# A minibinder against a Megasphaera DUF1492 domain-containing protein

The starting design is a helical minibinder of 94 residues that lays its first two helices against a DUF1492 domain-containing protein from Megasphaera.

Starting design: GKKSPKEKKEDKEELKALKKQFRANLNYIYEDFEDLKKKSKDGKISEKDYEKELKYIRLNKEDTAKAFPKYKKQLKKDLNKMEKKMEKVRKKND

Target: MTADEYLGQYRLIEAEIKQREKLINRMRREIFSGPTDNVIANIDGAIRGGNSNYWDDRSLEQYKDELGKQEKKVKAYRKFQMDVIKQIDSMESRIDRVILYSKYIDGLTWEEVAKETGYSFGYARGYLKSVALNHFFIKYNKQFYKINSK

This is the structural model for those sequences.
């Protein structure tokens, strides 16, 4: 796994984190409010239970289990993102930190990275990119992992 | 056999990653040479800017050799060949 492949995962998972957080919030609301069921077919004569149990116990437990799985996935994704930020912050070179943060955390184009650093596009993409990625690889390659491999 | 199967697999993956990173960096250097060659051929770069860009490519070569000492000789051979091609193109445009 190259440094570009490892660092590139940061932004690839960002949209998935947002989608899963929305799902988690919806699931939490449904656990409090009860499920929206389509059992209306028998409603005309069936409204007589004094029980306010809107969840079957097995269904609620399965839903809580699924919520827990979603929370665990988001936690792992957030840990990966934090690991990347800490690794970049620990690099000795200021320009390496700026280049990698701008490209892989902020998602800037190489033209925008060049403008932010005050260098030409060819210098930033061709030289500064290579140097920063090589320094990152040398320091952290043994800590690289794929975020979605179980 | 001094190493476990797990340790041998980890060593093989580490070497594979190192080779892949070196190849990626070598491709960046080739792309920069090709871009510079095209600018020179098209007359879209001053002689001063050409020498600056070539200096940056050579600095990248030096840093790459430090990062990947196993590939230092291959890197020097490949890039000297590319530099000679660049000089031939530049002389034809003069």

Every structure and every change in binding described here is computed, not measured.

Binder helix 1 runs along the site with salt bridges at both ends: E14 to target K142, K20 to target E5 and D35 to target R125. In between, binder Q21 hydrogen-bonds to target N134 and the A3 backbone, and binder N25 to target S130 and N134. Binder A17 rests on target F137, and binder Y28 on target K129 and L133.

From helix 2, Y56 and L59 meet target Y123 and Y127, while binder N60 and D63 add hydrogen bonds. F68, in the following binder loop, lies against target N134 and F137. Each candidate is built on and compared with the parent, meaning the best design so far.

## The central patch and helix 1

The first candidate combines D63→F and K92→E. In the parent, D63 on helix 2 hydrogen-bonds to target Y127 and leans on V131, while K92 on binder helix 3 has no lasting contact with the target. The bottom line on this pair is a large gain in predicted binding.

F63 gives up the hydrogen bond and spreads across target V131, N134 and H135, and E92 stays out of the interface. A ring plausibly covers this patch better than a carboxylate, which is costly to strip of water, although the swaps are not tested apart. Both are carried forward.

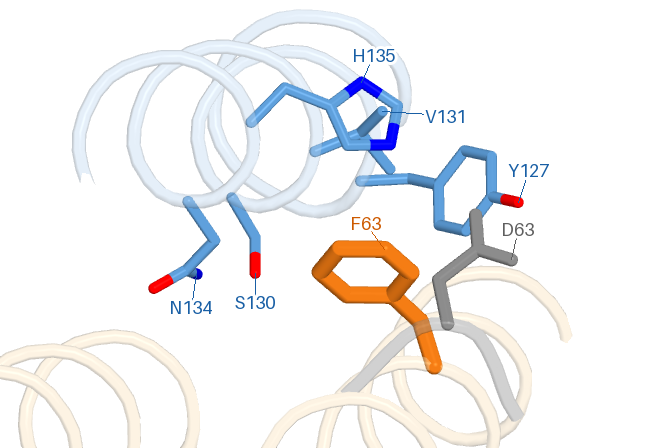
Binder D63→F beside target Y127, V131, N134 and H135, with the old side chain gray, the new one orange and target residues blue. Each close-up shows one of several predicted models, with close polar atoms joined by dashes; only those that persist from model to model count as bonds in the text.

L18→M changes a helix 1 residue that only grazes target F137. In silico, affinity is on par with the parent's. Methionine brushes F137 just as lightly, suggesting that either hydrophobic side chain serves at this fringe position. The parent keeps L18.

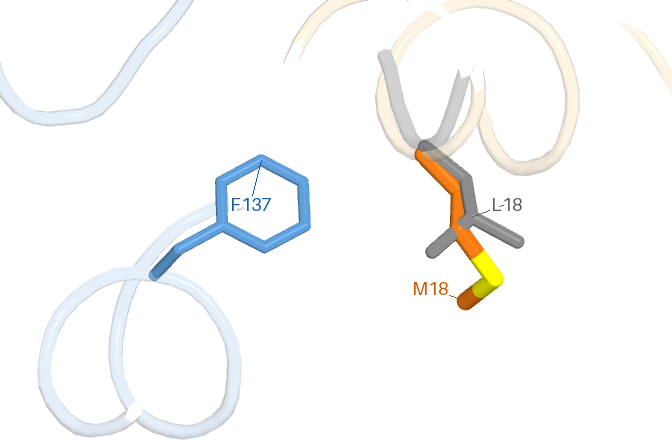
Binder L18→M next to target F137.

Y28→K comes with L59→I. Binder Y28 lies on target K129 and L133, and binder L59 on target Y127. For this variant, predicted affinity falls sharply, and neither swap is kept. The binder cannot be placed with confidence, so its new contacts are unknown. Trading a ring for a positive charge beside target K129 is a plausible cause, but isoleucine's different branching may also matter.

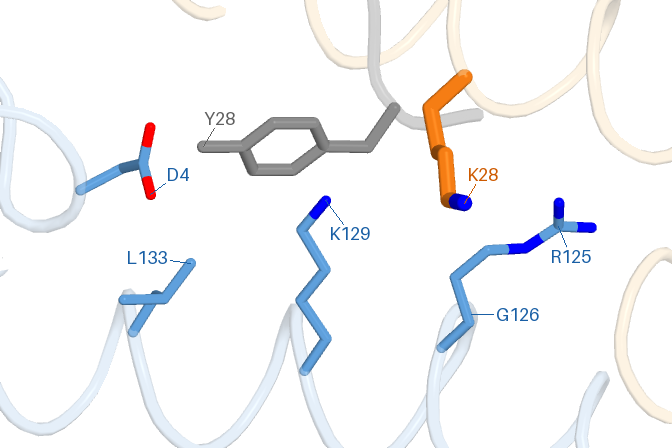
Binder Y28→K, overlaid on the parent's pose, near target K129 and L133.

K20→R alters the helix 1 lysine that touches target T2 and pairs with E5. Our calculations indicate that the swap is neutral toward complex formation. Arginine retains the salt bridge to target E5 but loses the T2 contact, so the charge may count for more than the exact shape. K20 stays.

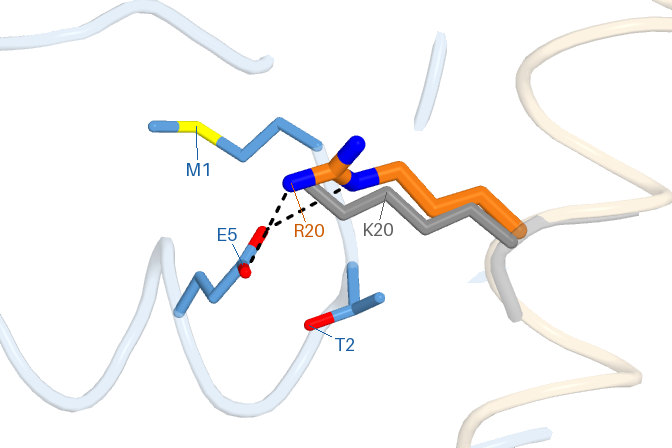
Binder K20→R with target M1, T2 and E5.

The next candidate carries Q21→W and L59→V. Binder Q21 sits against target T2 and F137 and hydrogen-bonds to N134 and the A3 backbone, while binder L59 touches target Y127. The upshot is much poorer predicted binding, and the parent stands.

No reliable pose emerges. Glutamine's amide links the target's N-terminus to the helix bearing N134, and tryptophan is probably too bulky to do the same. The shorter valine may add to the loss.

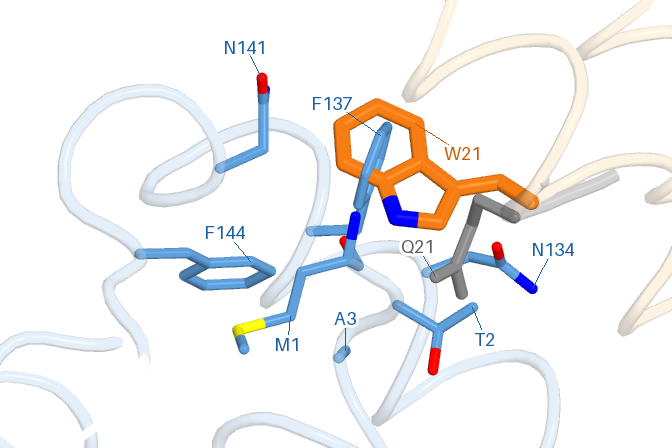
Binder Q21→W, superimposed on the parent's pose, among target T2, A3, N134 and F137.

## Around target R125 and N134

D32→Y replaces a helix 1 aspartate that, in the current parent, forms a salt bridge with target R125. In silico, affinity drops far below the parent's. Y32 nevertheless lies against target G122, R125 and G126 and hydrogen-bonds to the G122 backbone. The added contact apparently cannot make up for losing the charge partner of R125, and D32 is retained.

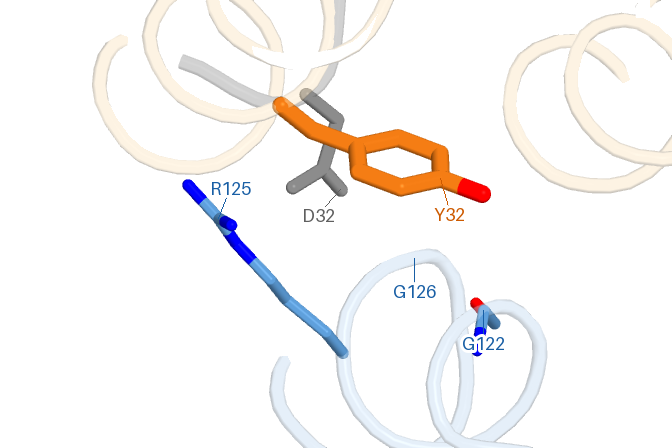
Binder D32→Y with target G122, R125 and G126.

D35→Y and F68→S act on separate parts of the site. Binder D35 also pairs with target R125, and the loop residue F68 rests on target N134. For this variant, computed affinity declines steeply, and both swaps are dropped. There is no dependable model of the complex. One swap removes a charge and the other a broad aromatic surface, and either could be responsible.

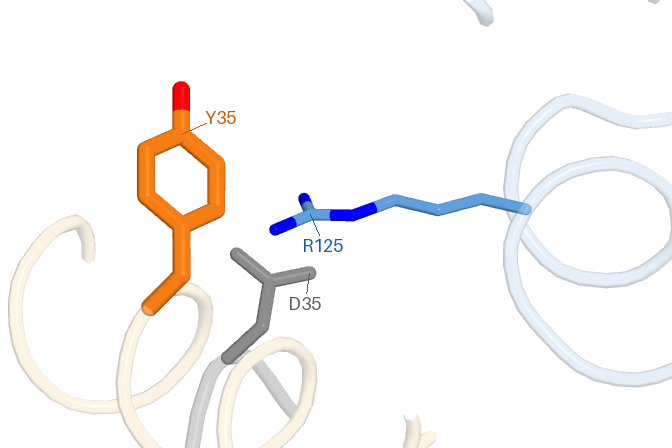
Binder D35→Y beside target R125.

Q21→I is paired with F63→Y. Binder Q21 hydrogen-bonds to target A3 and N134, while binder F63 covers target V131, N134 and H135. Our calculations indicate that the pair strongly disfavors complex formation, so the parent is unchanged.

The binder's placement is uncertain. Isoleucine cannot make glutamine's side-chain hydrogen bonds, which seems the more drastic change, but a poorly accommodated hydroxyl on Y63 cannot be excluded.

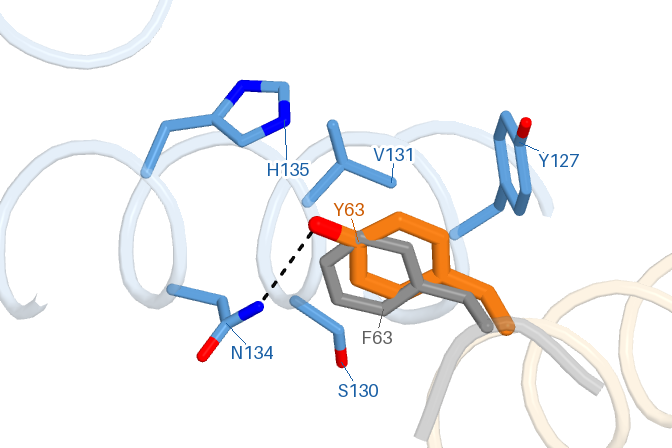
Binder F63→Y among target Y127, S130, V131, N134 and H135.

D32→S and F68→A shorten the binder residues that meet target R125 and N134, respectively. The bottom line is a large loss of predicted binding, and neither is adopted. No trustworthy contacts can be read from this model. Serine has no charge to offer the arginine and alanine has little of phenylalanine's reach, so both may contribute.

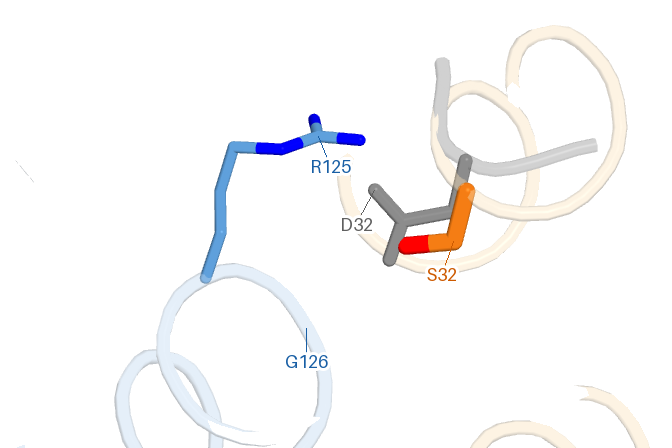
Binder D32→S near target R125 and G126.

## Along helix 2

A67→V enlarges a residue at the end of binder helix 2 that has no consistent target contact. In silico, affinity improves over the parent's. V67 now reaches target I138, and its extra methyl groups likely close a small gap against that hydrophobic side chain. This candidate becomes the parent.

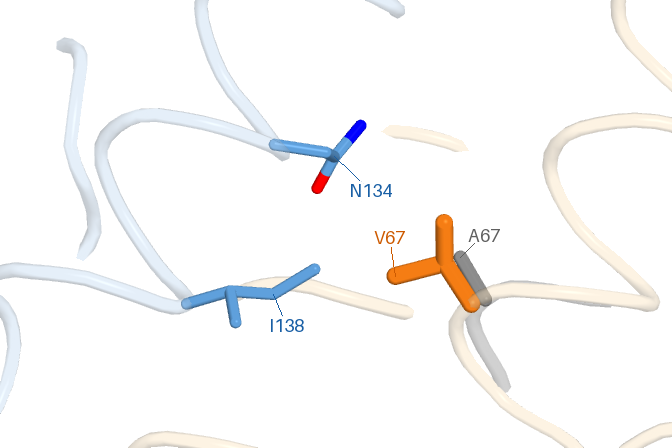
Binder A67→V with target N134 and I138.

Y56→W and F63→H each exchange one aromatic side chain for another. Binder Y56 lies on target G122 and Y123, and F63 in this parent touches target S130, V131, N134 and H135. For this variant, predicted affinity holds steady, and the parent is kept.

W56 covers the same residues as the tyrosine. H63 touches target V131 and hydrogen-bonds to N134, while binder Q21 slips off target T2. Both positions seem to accept another ring, though a gain at one could mask a loss at the other.

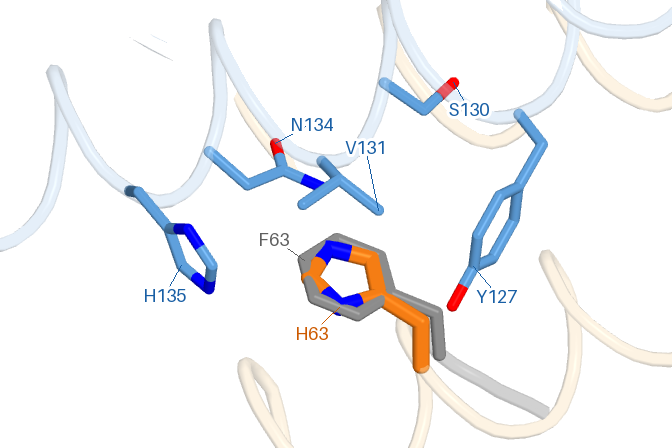
Binder F63→H beside target S130, V131, N134 and H135.

L59→V is tried with F63→D, which restores the starting aspartate. Binder L59 contacts target Y127, and F63 spans the patch around target V131. Our calculations indicate that these swaps weigh heavily against complex formation, and they are discarded.

V59 still meets target Y127, but D63 reaches only target V131. Elsewhere, binder V67 picks up target N134 and binder Y56 loses target G122. The result fits the idea that position 63 benefits from a ring, although valine's share is unknown.

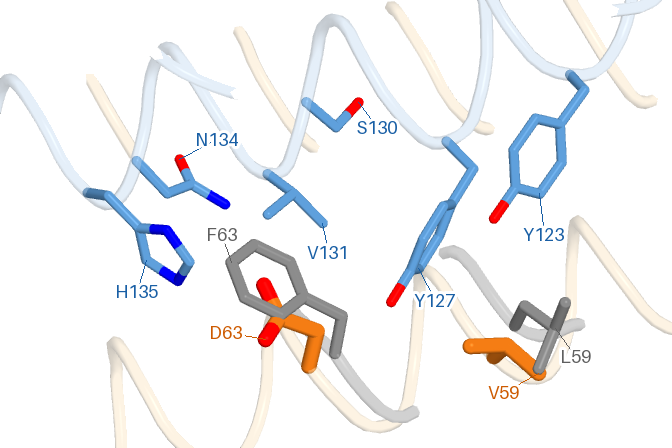
Binder F63→D and L59→V with target Y123, Y127, V131, N134 and H135.

T64→V and L79→Y come together. T64 on binder helix 2 just brushes target S130, and L79 on binder helix 3 makes no regular target contact. The net result is improved predicted binding, and both swaps pass into the parent.

V64 remains marginal and Y79 stays off the target. Binder F68 gains contact with target F137. Meanwhile, binder N25 and N60 lose their hydrogen bonds to target S130 and the G126 backbone, respectively, and binder F63 loses touch with target S130. These contacts do not readily explain the gain; a change in the binder's own packing is one possibility.

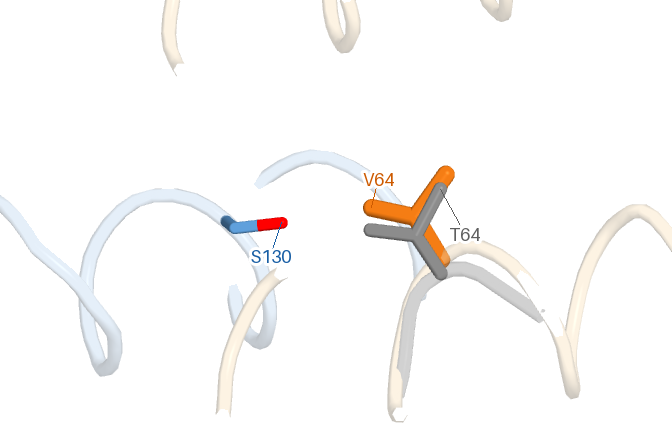
Binder T64→V next to target S130.

## Both contact helices and the loop

Q21→L and Y56→L put leucine on each contact helix. Binder Q21 hydrogen-bonds to target A3 and N134 and touches F137, while binder Y56 rests on target G122 and Y123. In silico, affinity is far below that of the parent, which stays in place. The bound arrangement is unresolved. Leucine supplies neither an amide nor a flat ring, so either site could be the source of the loss.

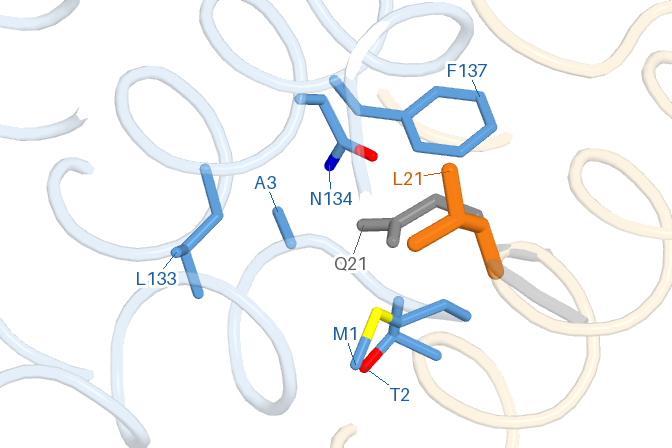
Binder Q21→L, laid onto the parent's pose, with target T2, A3, N134 and F137.

D35→E and F63→E change binder residues that, respectively, pair with target R125 and cover target V131, N134 and H135. For this variant, modelled affinity declines, and the swaps are not kept.

E35 preserves the salt bridge without the aspartate's close packing, and E63 touches only target V131. Binder F68 leaves target F137, although binder N25, N60 and V67 gain contacts with target S130, G126 and N134, respectively. As with aspartate, an acid at position 63 covers less of the patch, which probably contributes.

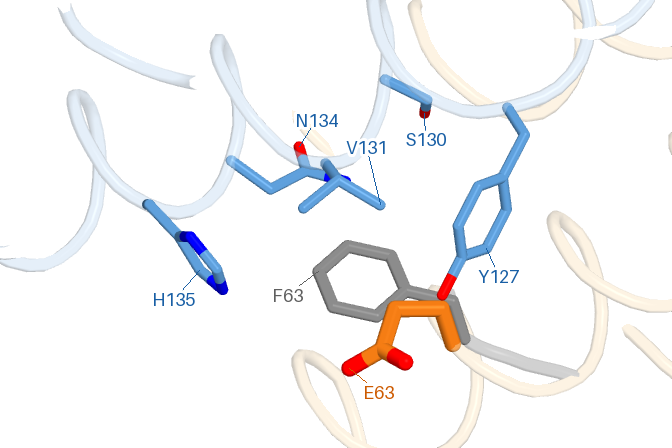
Binder F63→E among target Y127, V131, N134 and H135.

D35→E is also combined with V67→Y. In the parent, D35 lies against target R125 and pairs with its charge, and V67 touches target I138. Our calculations indicate that this combination strongly disfavors the complex, so the parent remains.

E35 again holds the salt bridge, and Y67 extends over target N134, H135 and I138. Binder N60 gains contact with target G126 and binder F63 with target Y127, but binder F68 loses target F137. Tyrosine may crowd a spot that suits valine and shift its neighbors, though D35→E is never tested alone.

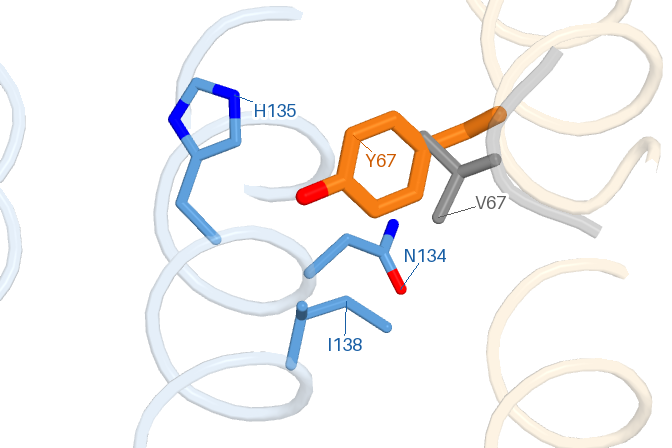
Binder V67→Y with target N134, H135 and I138.

L59→P and F68→R replace the binder leucine on target Y127 and the binder phenylalanine on target N134 and F137. The bottom line is much weaker predicted binding, and both are set aside. The calculation settles on no convincing pose. Proline is likely to disrupt helix 2, and arginine puts a charge where a nonpolar ring sits in the parent; their effects cannot be separated.

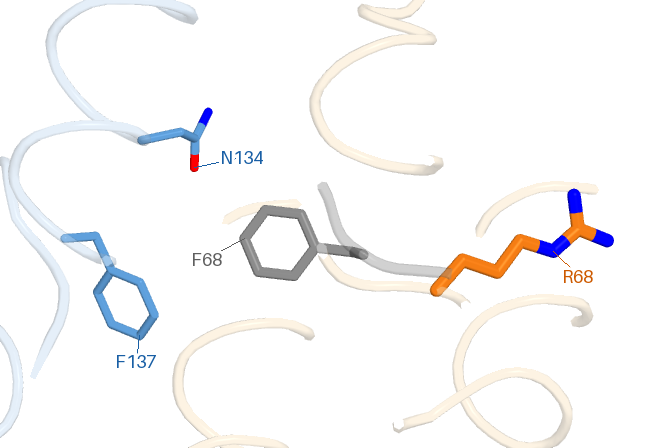
Binder F68→R, overlaid on the parent's pose, beside target N134 and F137.

Q21→L and F68→E change two binder residues that both meet target N134 and F137, with Q21 also bonding to the target A3 backbone. In silico, affinity falls far short of the parent's, and neither swap is carried forward. The model is too uncertain to show new contacts. Losing the amide's hydrogen bonds and bringing a carboxylate up to target F137 are both plausible penalties.

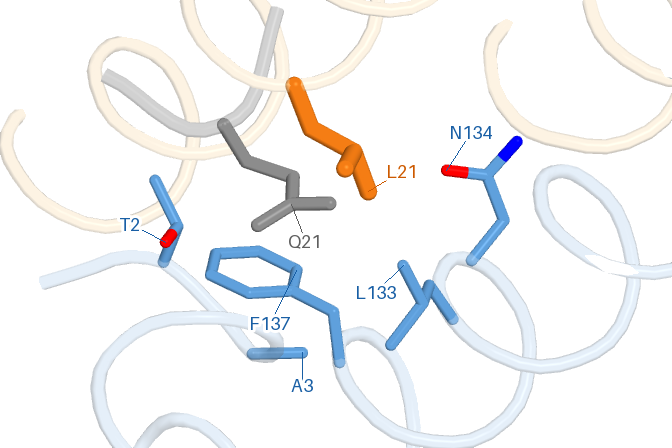
Binder Q21→L with target T2, A3, L133, N134 and F137.

## The whole interface

The best design carries D63→F, T64→V, A67→V, L79→Y and K92→E. It is predicted to bind far better than the starting design, and its interface is modelled with confidence.

Final design: GKKSPKEKKEDKEELKALKKQFRANLNYIYEDFEDLKKKSKDGKISEKDYEKELKYIRLNKEFVAKVFPKYKKQLKKDYNKMEKKMEKVRKEND

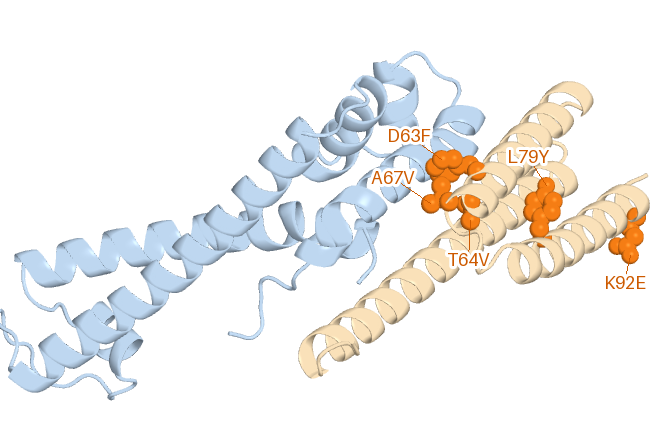
The final complex, with the target pale blue, the binder pale orange and the side chains that differ from the start as orange spheres.

The predictions favor a helix 1 that matches the target's charges: acids at binder positions 32 and 35 for target R125, and lysine or arginine at 20 for target E5. The case for the acid is clearest at D32, which is swapped on its own. Binder Q21 and Y28 are worth preserving, as are L59 and F68 further along, though that evidence comes from paired swaps. Binder E14, N25 and N60 also make polar contacts but are never varied.

On helix 2, the predictions favor a ring at 63 over target V131, N134 and H135, either phenylalanine or perhaps histidine. They also favor a compact hydrophobe such as valine at 67 against target I138, and an aromatic residue at 56 on target Y123. Binder V64 and Y79 help as a pair despite having little direct contact.

The changes to avoid, on this computed evidence, are acids at 63, hydrophobic replacements for Q21, small or charged residues at 68, proline within helix 2, and tyrosine at 32 or probably at 67. Candidates with those tyrosines gain target contacts at the swapped position yet are predicted to bind much more weakly, so matching local charge and size appears to matter more than adding contact.